Sequential mutation of a two-helix minibinder against an Abi-like protein from Actinomadura

The target is an Abi-like protein from the actinobacterial genus Actinomadura, and the sequence used here may represent one domain of it. Proteins of this name are related to the abortive infection systems with which bacteria resist phage. The binder is a minibinder of 64 residues. Both the structures and the binding outcomes described below are computed, not measured, so every effect on binding is a prediction.

Target sequence: MLAAALDGFGAARDRFLAASTIRNALAVKVFVPLTEALWWTVTVDDGFEARVANLGAFRQARNADTDGKTVRGLRWVRNRCGHQRALAADYGGGISYPRSLPKAFPAWTFRWRPVAELPSPPSSVNDKALEAEYVQHLAGQPAAETLDAAARWFEAERQRQGF

Starting design: MSRLEELKEDLDNFIEGFEHFYEHRLKNNKNPLEVIRGIRTYLDLFEEFLDEWEEAIKEEEEEQ

Structure prediction before any mutation:
Amino acid sequence: MLAAALDGFGAARDRFLAASTIRNALAVKVFVPLTEALWWTVTVDDGFEARVANLGAFRQARNADTDGKTVRGLRWVRNRCGHQRALAADYGGGISYPRSLPKAFPAWTFRWRPVAELPSPPSSVNDKALEAEYVQHLAGQPAAETLDAAARWFEAERQRQGF
Amino acid sequence: MSRLEELKEDLDNFIEGFEHFYEHRLKNNKNPLEVIRGIRTYLDLFEEFLDEWEEAIKEEEEEQ
């Protein structure tokens, strides 16, 4: 399961990185793989967590590392998107489109939106610690760079676990 | 704009996008499997693009 999730994350990230370089790419070509990468990010992170003998040490290391903090911010985004609203929630999931020519947008940087531009989260669940990581490490940042940060953290953790 | 002109513009955009992808993701990547996978990902996008264009052309011909 964890190996498949790592492969899924890598494939989704590759697809997003490639599609996001194409000027006037259809939004679905970009946002579907981005959404998939968000779901795989959480699945991979949970999978590593389930394998460790010392959960506290794992969480402390992730919570202190800049790339680990980015993984936590990506979890916040995924939690907001919800399972059945992947495509529609992309506009509410914190990504802003640069202004583009009539048909589509140019191959510009897709950036996570500031929290103030996002719809209010459901009142029952909003993890303030994860939101803080989004504010500090994702908001305004290129989405591609945040997936790169997750990839670095996962590769380092894969090596630490001997995977 | 004609269908053919739109196709050529989309092809130019794919070529430009691949040049950026190559420069930023492939050129200096030391992992050969990642390089191959990246190229294959772009090929998959080209194939989808061609399929969509072929379908659109056929639909216009059927409307005539």

The site on the target is built mainly from helical residues, R13, D14, R15, L17, A18, A19, T21, K29, A144 and D148, with I22, R23, N24 and P106 contributed by loops. It is chemically mixed. A small apolar strip (L17, A18, A19, I22) is bordered by basic residues (R13, R15, R23, K29) and by two acidic ones (D14, D148).

The starting design meets this surface with two helices. On helix 1, the binder's F14 and F21 cover the apolar strip, N13 and E16 engage the target's R23, the backbone of G17 hydrogen-bonds to T21, and R25 pairs with D148. On helix 2, Y42 and L45 continue the apolar contact, R37 and T41 lie against D14, and E48 and E52 form salt bridges with the target's basic residues. Each mutant below carries one mutation and is compared with the working design, meaning the best design found up to that point.

1. The first mutation is R25Q, on helix 1 of the binder. In the starting design R25 forms a salt bridge with the target's D148 and packs against L17, although it also sits near the like-charged R13. Mutation R25Q; predicted binding: far weaker relative to the working design, which stays as it was. The model does not settle on a trustworthy placement for Q25, so no new contacts can be described. The likely reason is the loss of positive charge: glutamine is polar, but it cannot form a salt bridge with D148.

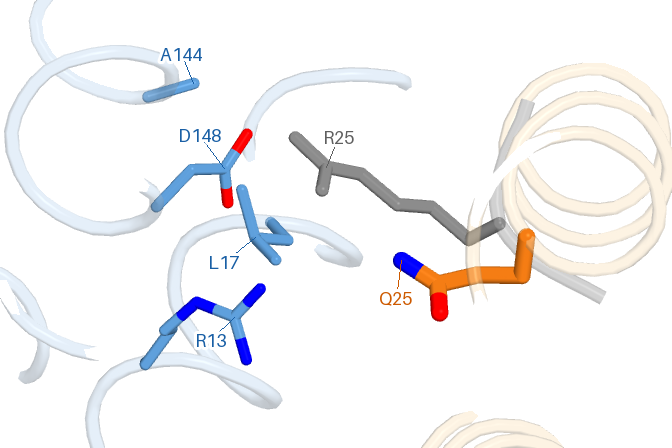
Close-up of R25Q laid onto the earlier design's pose, with the old side chain gray, the new one orange and the target's R13, L17, A144 and D148 blue. In every panel, a dashed line is a polar contact in that particular model; the discussion ignores those that don't recur across predictions.

2. The second mutation is T41A, on helix 2 of the binder. T41 rests against the target's D14 and R15, and no hydrogen bond is seen from its side chain. Relative to the working design, T41A is predicted to strengthen the association with the target. The mutant is therefore carried forward and becomes the working design. A41 keeps its contact with D14 but no longer touches R15, so the contacts alone do not account for the gain. One possible reading is that threonine's polar group was doing little here, and that a smaller, apolar side chain is easier to accommodate.

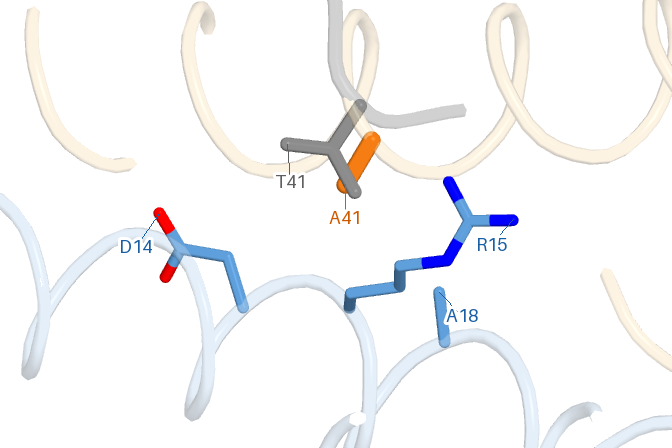
Close-up of T41A beside the target's D14, R15 and A18.

3. The third mutation, E48Y, is also on helix 2. The binder's E48 forms salt bridges with two basic residues of the target, R15 and K29. On this prediction, E48Y would make binding far weaker, and the working design is retained. Y48 has no reliably modelled position, so its contacts cannot be read. The probable cause is that tyrosine, though large and partly polar, is uncharged and leaves two positive charges on the target without their partner.

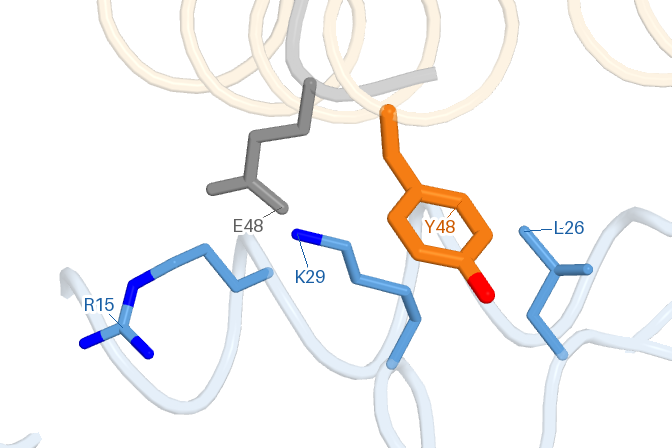
Close-up of E48Y near the target's R15, L26 and K29.

4. The fourth mutation is E19L, on helix 1. The binder's E19 has no lasting contact with the target in the working design. With E19L, binding is predicted to come out weaker than for the working design, which is kept. L19 makes no lasting contact either, so the interface does not explain the loss. What has plainly changed is that an acidic side chain has become an apolar one. The target's K103 lies in the neighbourhood, and a weak attraction between opposite charges may have been given up, but this is only a suggestion.

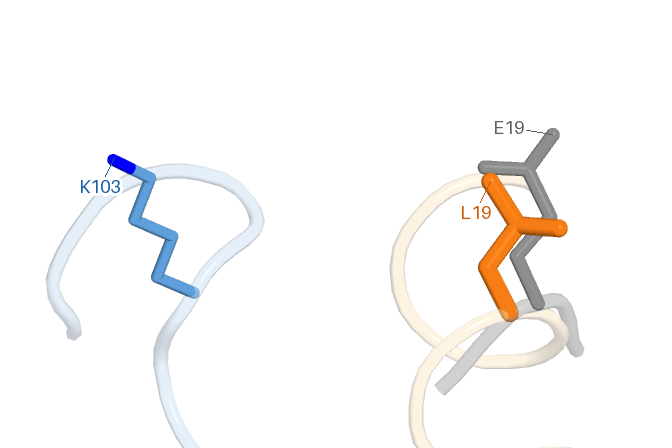
Close-up of E19L, with the target's K103 drawn.

5. The fifth mutation is G17D, on helix 1. G17 has no side chain, and its backbone hydrogen-bonds to the target's T21. Mutation G17D; predicted binding: far weaker relative to the working design, which is unchanged. The modelled position of D17 is too uncertain to say which contacts, if any, survive. Glycine is the smallest residue, so a plausible explanation is that an added side chain does not fit where the binder's backbone comes this close to the target. Aspartate also brings a negative charge, and this mutant cannot separate the two effects.

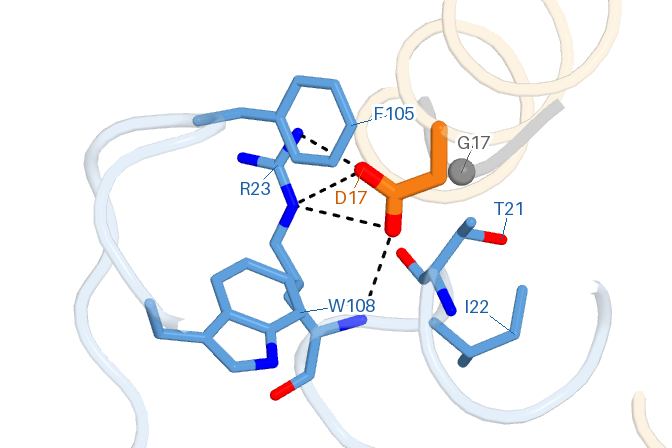
Close-up of G17D around the target's T21, I22, R23, F105 and W108.

6. The sixth mutation is N13W, on helix 1. The side chain of the binder's N13 hydrogen-bonds to the backbone of the target's R23 and also packs against that residue. Relative to the working design, N13W is predicted to weaken the association with the target by a large margin, and it is not carried forward. W13 still packs against R23, but the hydrogen bond is gone. Contact with R23 is thus not sufficient by itself. The likely reason is that the bulky, mostly apolar tryptophan does not replace the small polar group of asparagine.

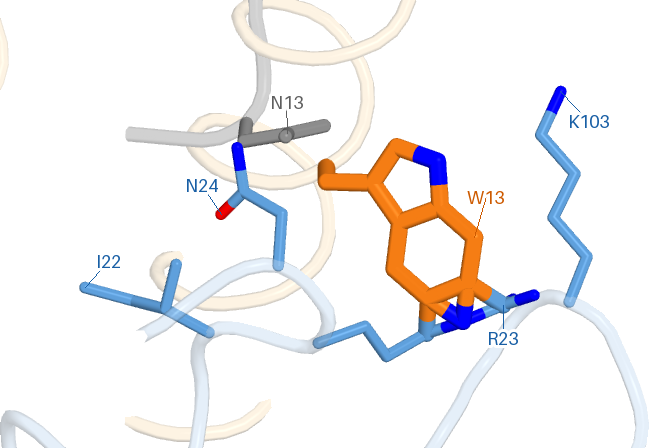
Close-up of N13W with the target's I22, R23, N24 and K103.

7. The seventh mutation, G17E, returns to the glycine on helix 1 whose backbone hydrogen-bonds to the target's T21. Glutamate is one carbon longer than the aspartate tried earlier and carries the same charge. On this prediction, G17E would make binding far weaker, so the working design stands. E17 is not placed with any confidence, and its contacts remain unknown. The result agrees with that of G17D and fits the same inference, that there is little room for a side chain here. Because both substitutes are acidic, charge remains a possible contributor.

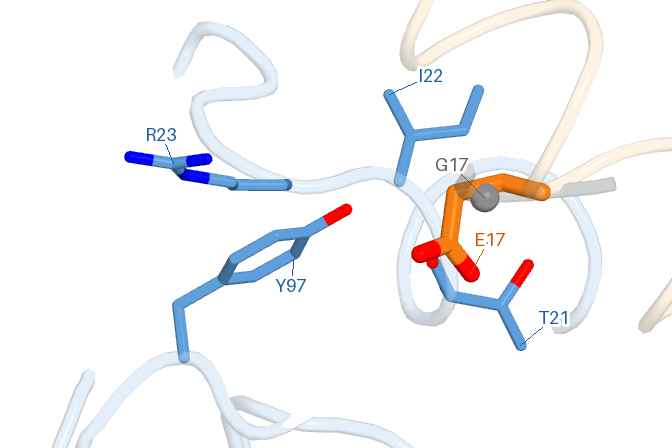
Close-up of G17E near the target's T21, I22, R23 and Y97.

8. The eighth mutation is E48I, on helix 2, at the glutamate that forms salt bridges with the target's R15 and K29. With E48I, binding is predicted to come out far weaker than for the working design, which is retained. The model gives no dependable position for I48. Isoleucine is apolar and cannot answer the charge of either basic residue, which is the simplest explanation. Y48 and I48 differ greatly in shape and polarity, but both lack the negative charge of glutamate.

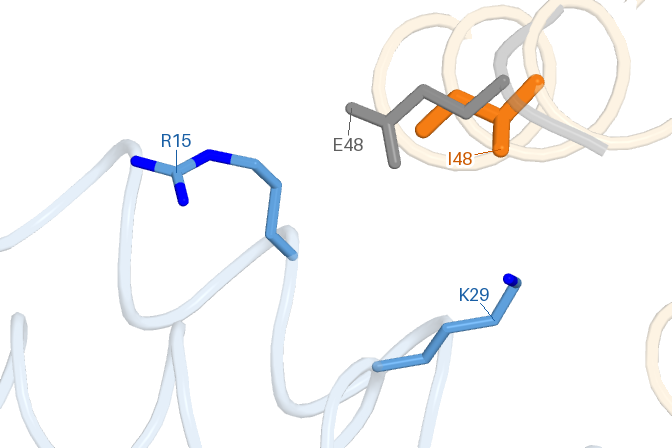
Close-up of E48I facing the target's R15 and K29.

9. The ninth mutation is E52Q, one helical turn further along helix 2. The binder's E52 forms a salt bridge with the target's K29. Mutation E52Q; predicted binding: far weaker relative to the working design, which does not change. Q52 comes only marginally within reach of the target's L26 and K29, and the binder's R37 also loses its packing against D14. Glutamine is nearly the same size as glutamate, so the missing negative charge is the likely cause.

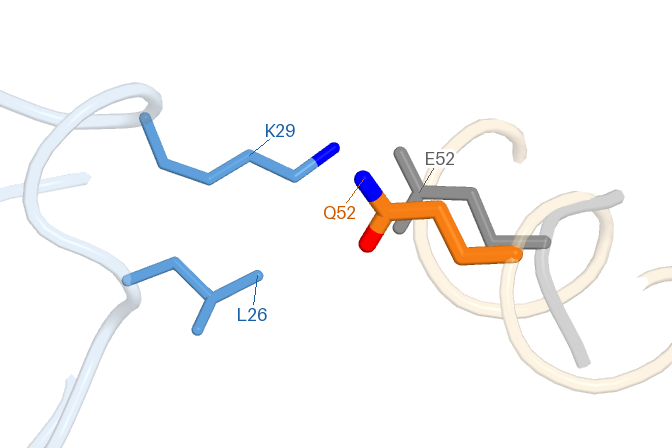
Close-up of E52Q beside the target's L26 and K29.

10. The tenth mutation is E48P, a third substitution at the glutamate that bridges to the target's R15 and K29. Relative to the working design, E48P is predicted to weaken the association with the target severely, and it is set aside. P48 has no lasting contact with the target. The disturbance also spreads along the helix: the binder's E52 loses its salt bridge with K29, and R37 no longer packs against D14. Proline lacks the negative charge, like the two earlier substitutes, and it is also poorly tolerated within helices, which may explain the wider losses.

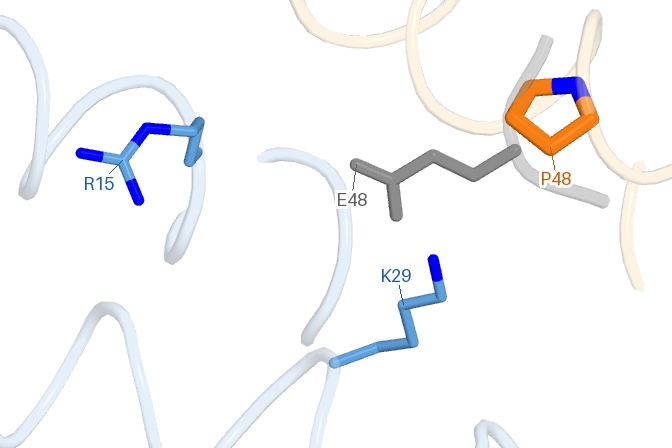
Close-up of E48P with the target's R15 and K29.

11. The eleventh mutation, R25L, is on helix 1, at the arginine that packs against the target's L17 and pairs with D148 while lying near R13. Leucine removes the like charge facing R13 and offers an apolar side chain to L17. On this prediction, R25L would make binding far weaker, and the working design is kept. L25 has no trustworthy modelled position. As with R25Q, the positive charge opposite D148 is lost, and this appears to matter more than any relief from the nearby R13.

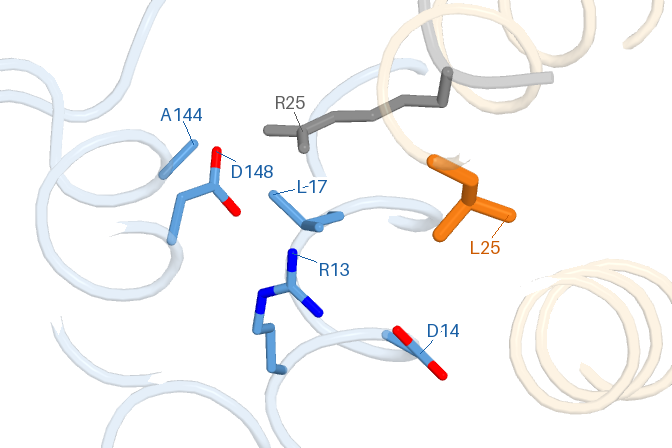
Close-up of R25L among the target's R13, D14, L17, A144 and D148.

12. The twelfth mutation is E19A, on helix 1, where the binder's glutamate has no lasting contact with the target. With E19A, binding is predicted to come out weaker than for the working design, which stays in place. A19 makes no lasting contact, so the interface again offers no direct explanation. Alanine is small and leucine large, yet both are predicted to bind less well than glutamate. The feature they share is the absence of a negative charge.

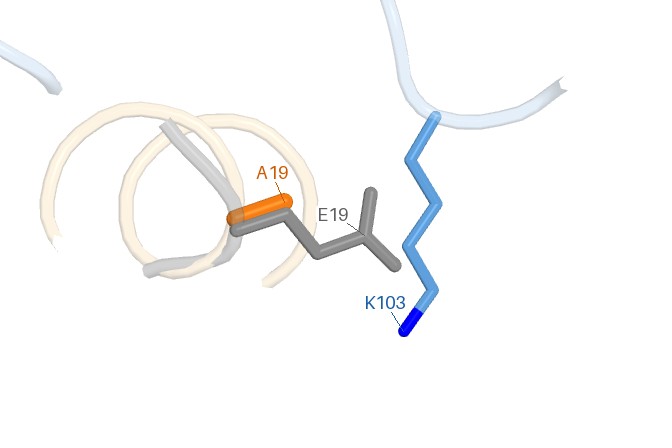
Close-up of E19A, with the target's K103 drawn.

13. The thirteenth mutation, E19D, shortens the same side chain on helix 1 but preserves its charge. As before, E19 has no lasting contact with the target. Mutation E19D; predicted binding: about unchanged relative to the working design, which is retained. D19 also makes no lasting contact, and elsewhere the binder's R37 loses its packing against D14. Compared with the leucine and alanine mutants, this result supports the inference that an acidic residue is preferred here, even though no contact shows why.

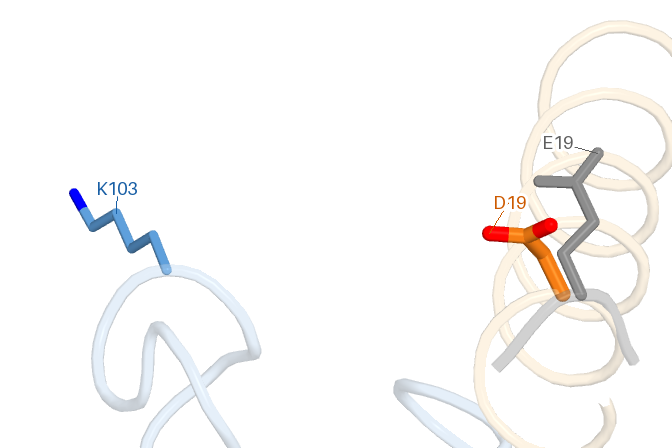
Close-up of E19D, with the target's K103 drawn.

14. The fourteenth mutation is H24N, near the end of helix 1. The binder's H24 has no lasting contact with the target. Relative to the working design, H24N is not predicted to alter the association with the target appreciably, and it is not carried forward. N24 of the binder makes no lasting contact, although the binder's E16 now packs against the target's F105. Replacing one polar side chain with another, away from direct contact, would be expected to have little effect.

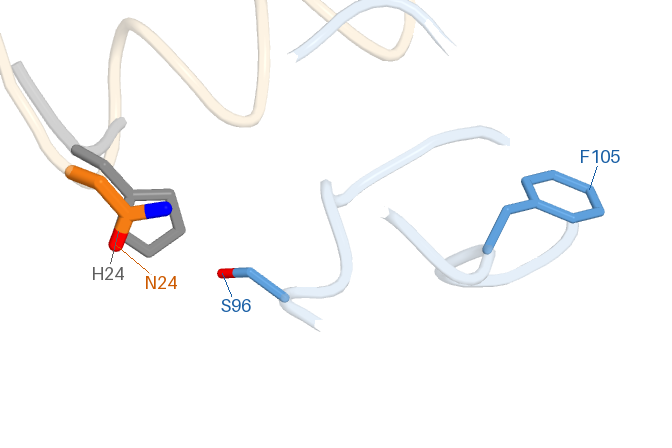
Close-up of H24N near the target's S96 and F105.

15. The fifteenth mutation is F14Y, on helix 1. The aromatic ring of the binder's F14 packs against the target's I22. On this prediction, F14Y would make binding far stronger. The mutant becomes the working design, now carrying both T41A and F14Y. Y14 keeps the packing against I22, while the binder's R37 loses its packing against D14. These contacts do not explain so large a predicted gain. Tyrosine retains the aromatic ring and adds a polar hydroxyl group, which may suit the partly polar surroundings of I22, but no new hydrogen bond is seen to confirm this.

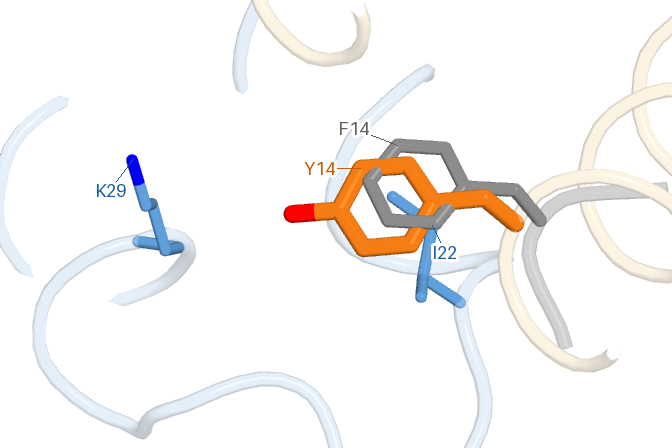
Close-up of F14Y with the target's I22 and K29.

16. The sixteenth mutation is N28R, in the loop that follows helix 1. The binder's N28 has no lasting contact with the target. With N28R, binding is predicted to come out about equal to that of the working design, which remains as it was. R28 makes no lasting contact either. The added positive charge has no evident partner on the target, which is consistent with the absence of a predicted effect.

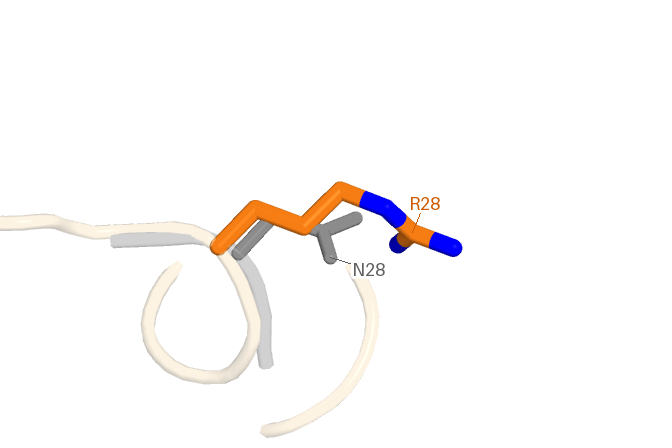
Close-up of N28R, where no target residue is close enough to be drawn.

The best design is therefore the starting sequence with T41A and F14Y, and it is predicted to bind far better than the start. In its confidently modelled interface, the binder's N13 also hydrogen-bonds to R23 itself, H20 packs against T21, and R37 forms a salt bridge with D14. Y42 keeps its apolar contacts but not its former hydrogen bond to T21.

Final design: MSRLEELKEDLDNYIEGFEHFYEHRLKNNKNPLEVIRGIRAYLDLFEEFLDEWEEAIKEEEEEQ

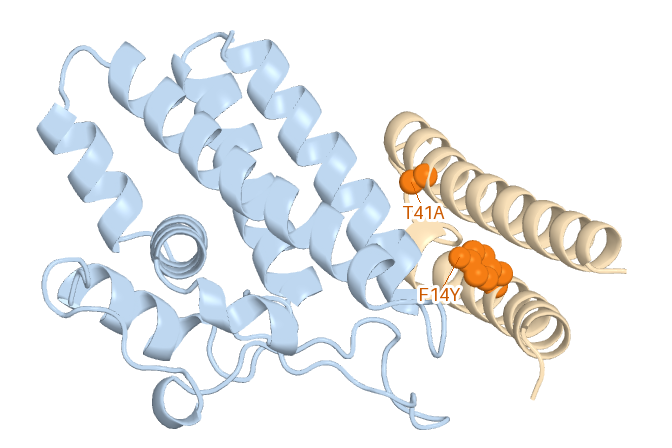
The whole final complex, with the target pale blue, the binder pale orange and the side chains that differ from the start shown as orange spheres.

Taken together, the predictions favor a binder whose charges match those of this target. On helix 2, positions 48 and 52 carry much of the interface and call for acidic side chains facing R15 and K29. Tyrosine, isoleucine and proline are all predicted to fail badly at position 48, as is glutamine at position 52. On helix 1, position 25 calls for a basic side chain opposite D148, since neither a polar nor an apolar neutral residue replaces arginine in the predictions. Position 19 favors a negative charge more mildly, for reasons the contacts leave open.

The remaining lessons concern size and polarity. Position 17 is best left as glycine, although only acidic substitutes were tried there. Position 13 favors the small, polar asparagine over the bulky tryptophan beside R23. Position 14 favors an aromatic ring against I22, with tyrosine preferred to phenylalanine, and position 41 favors alanine over threonine near D14. Positions 24 and 28 tolerate the single changes tried and offer little leverage. The main things to avoid, on these predictions, are neutralizing a residue that forms a salt bridge, adding an acidic side chain at the close contact with T21, and assuming that more bulk against the target will improve the predicted binding.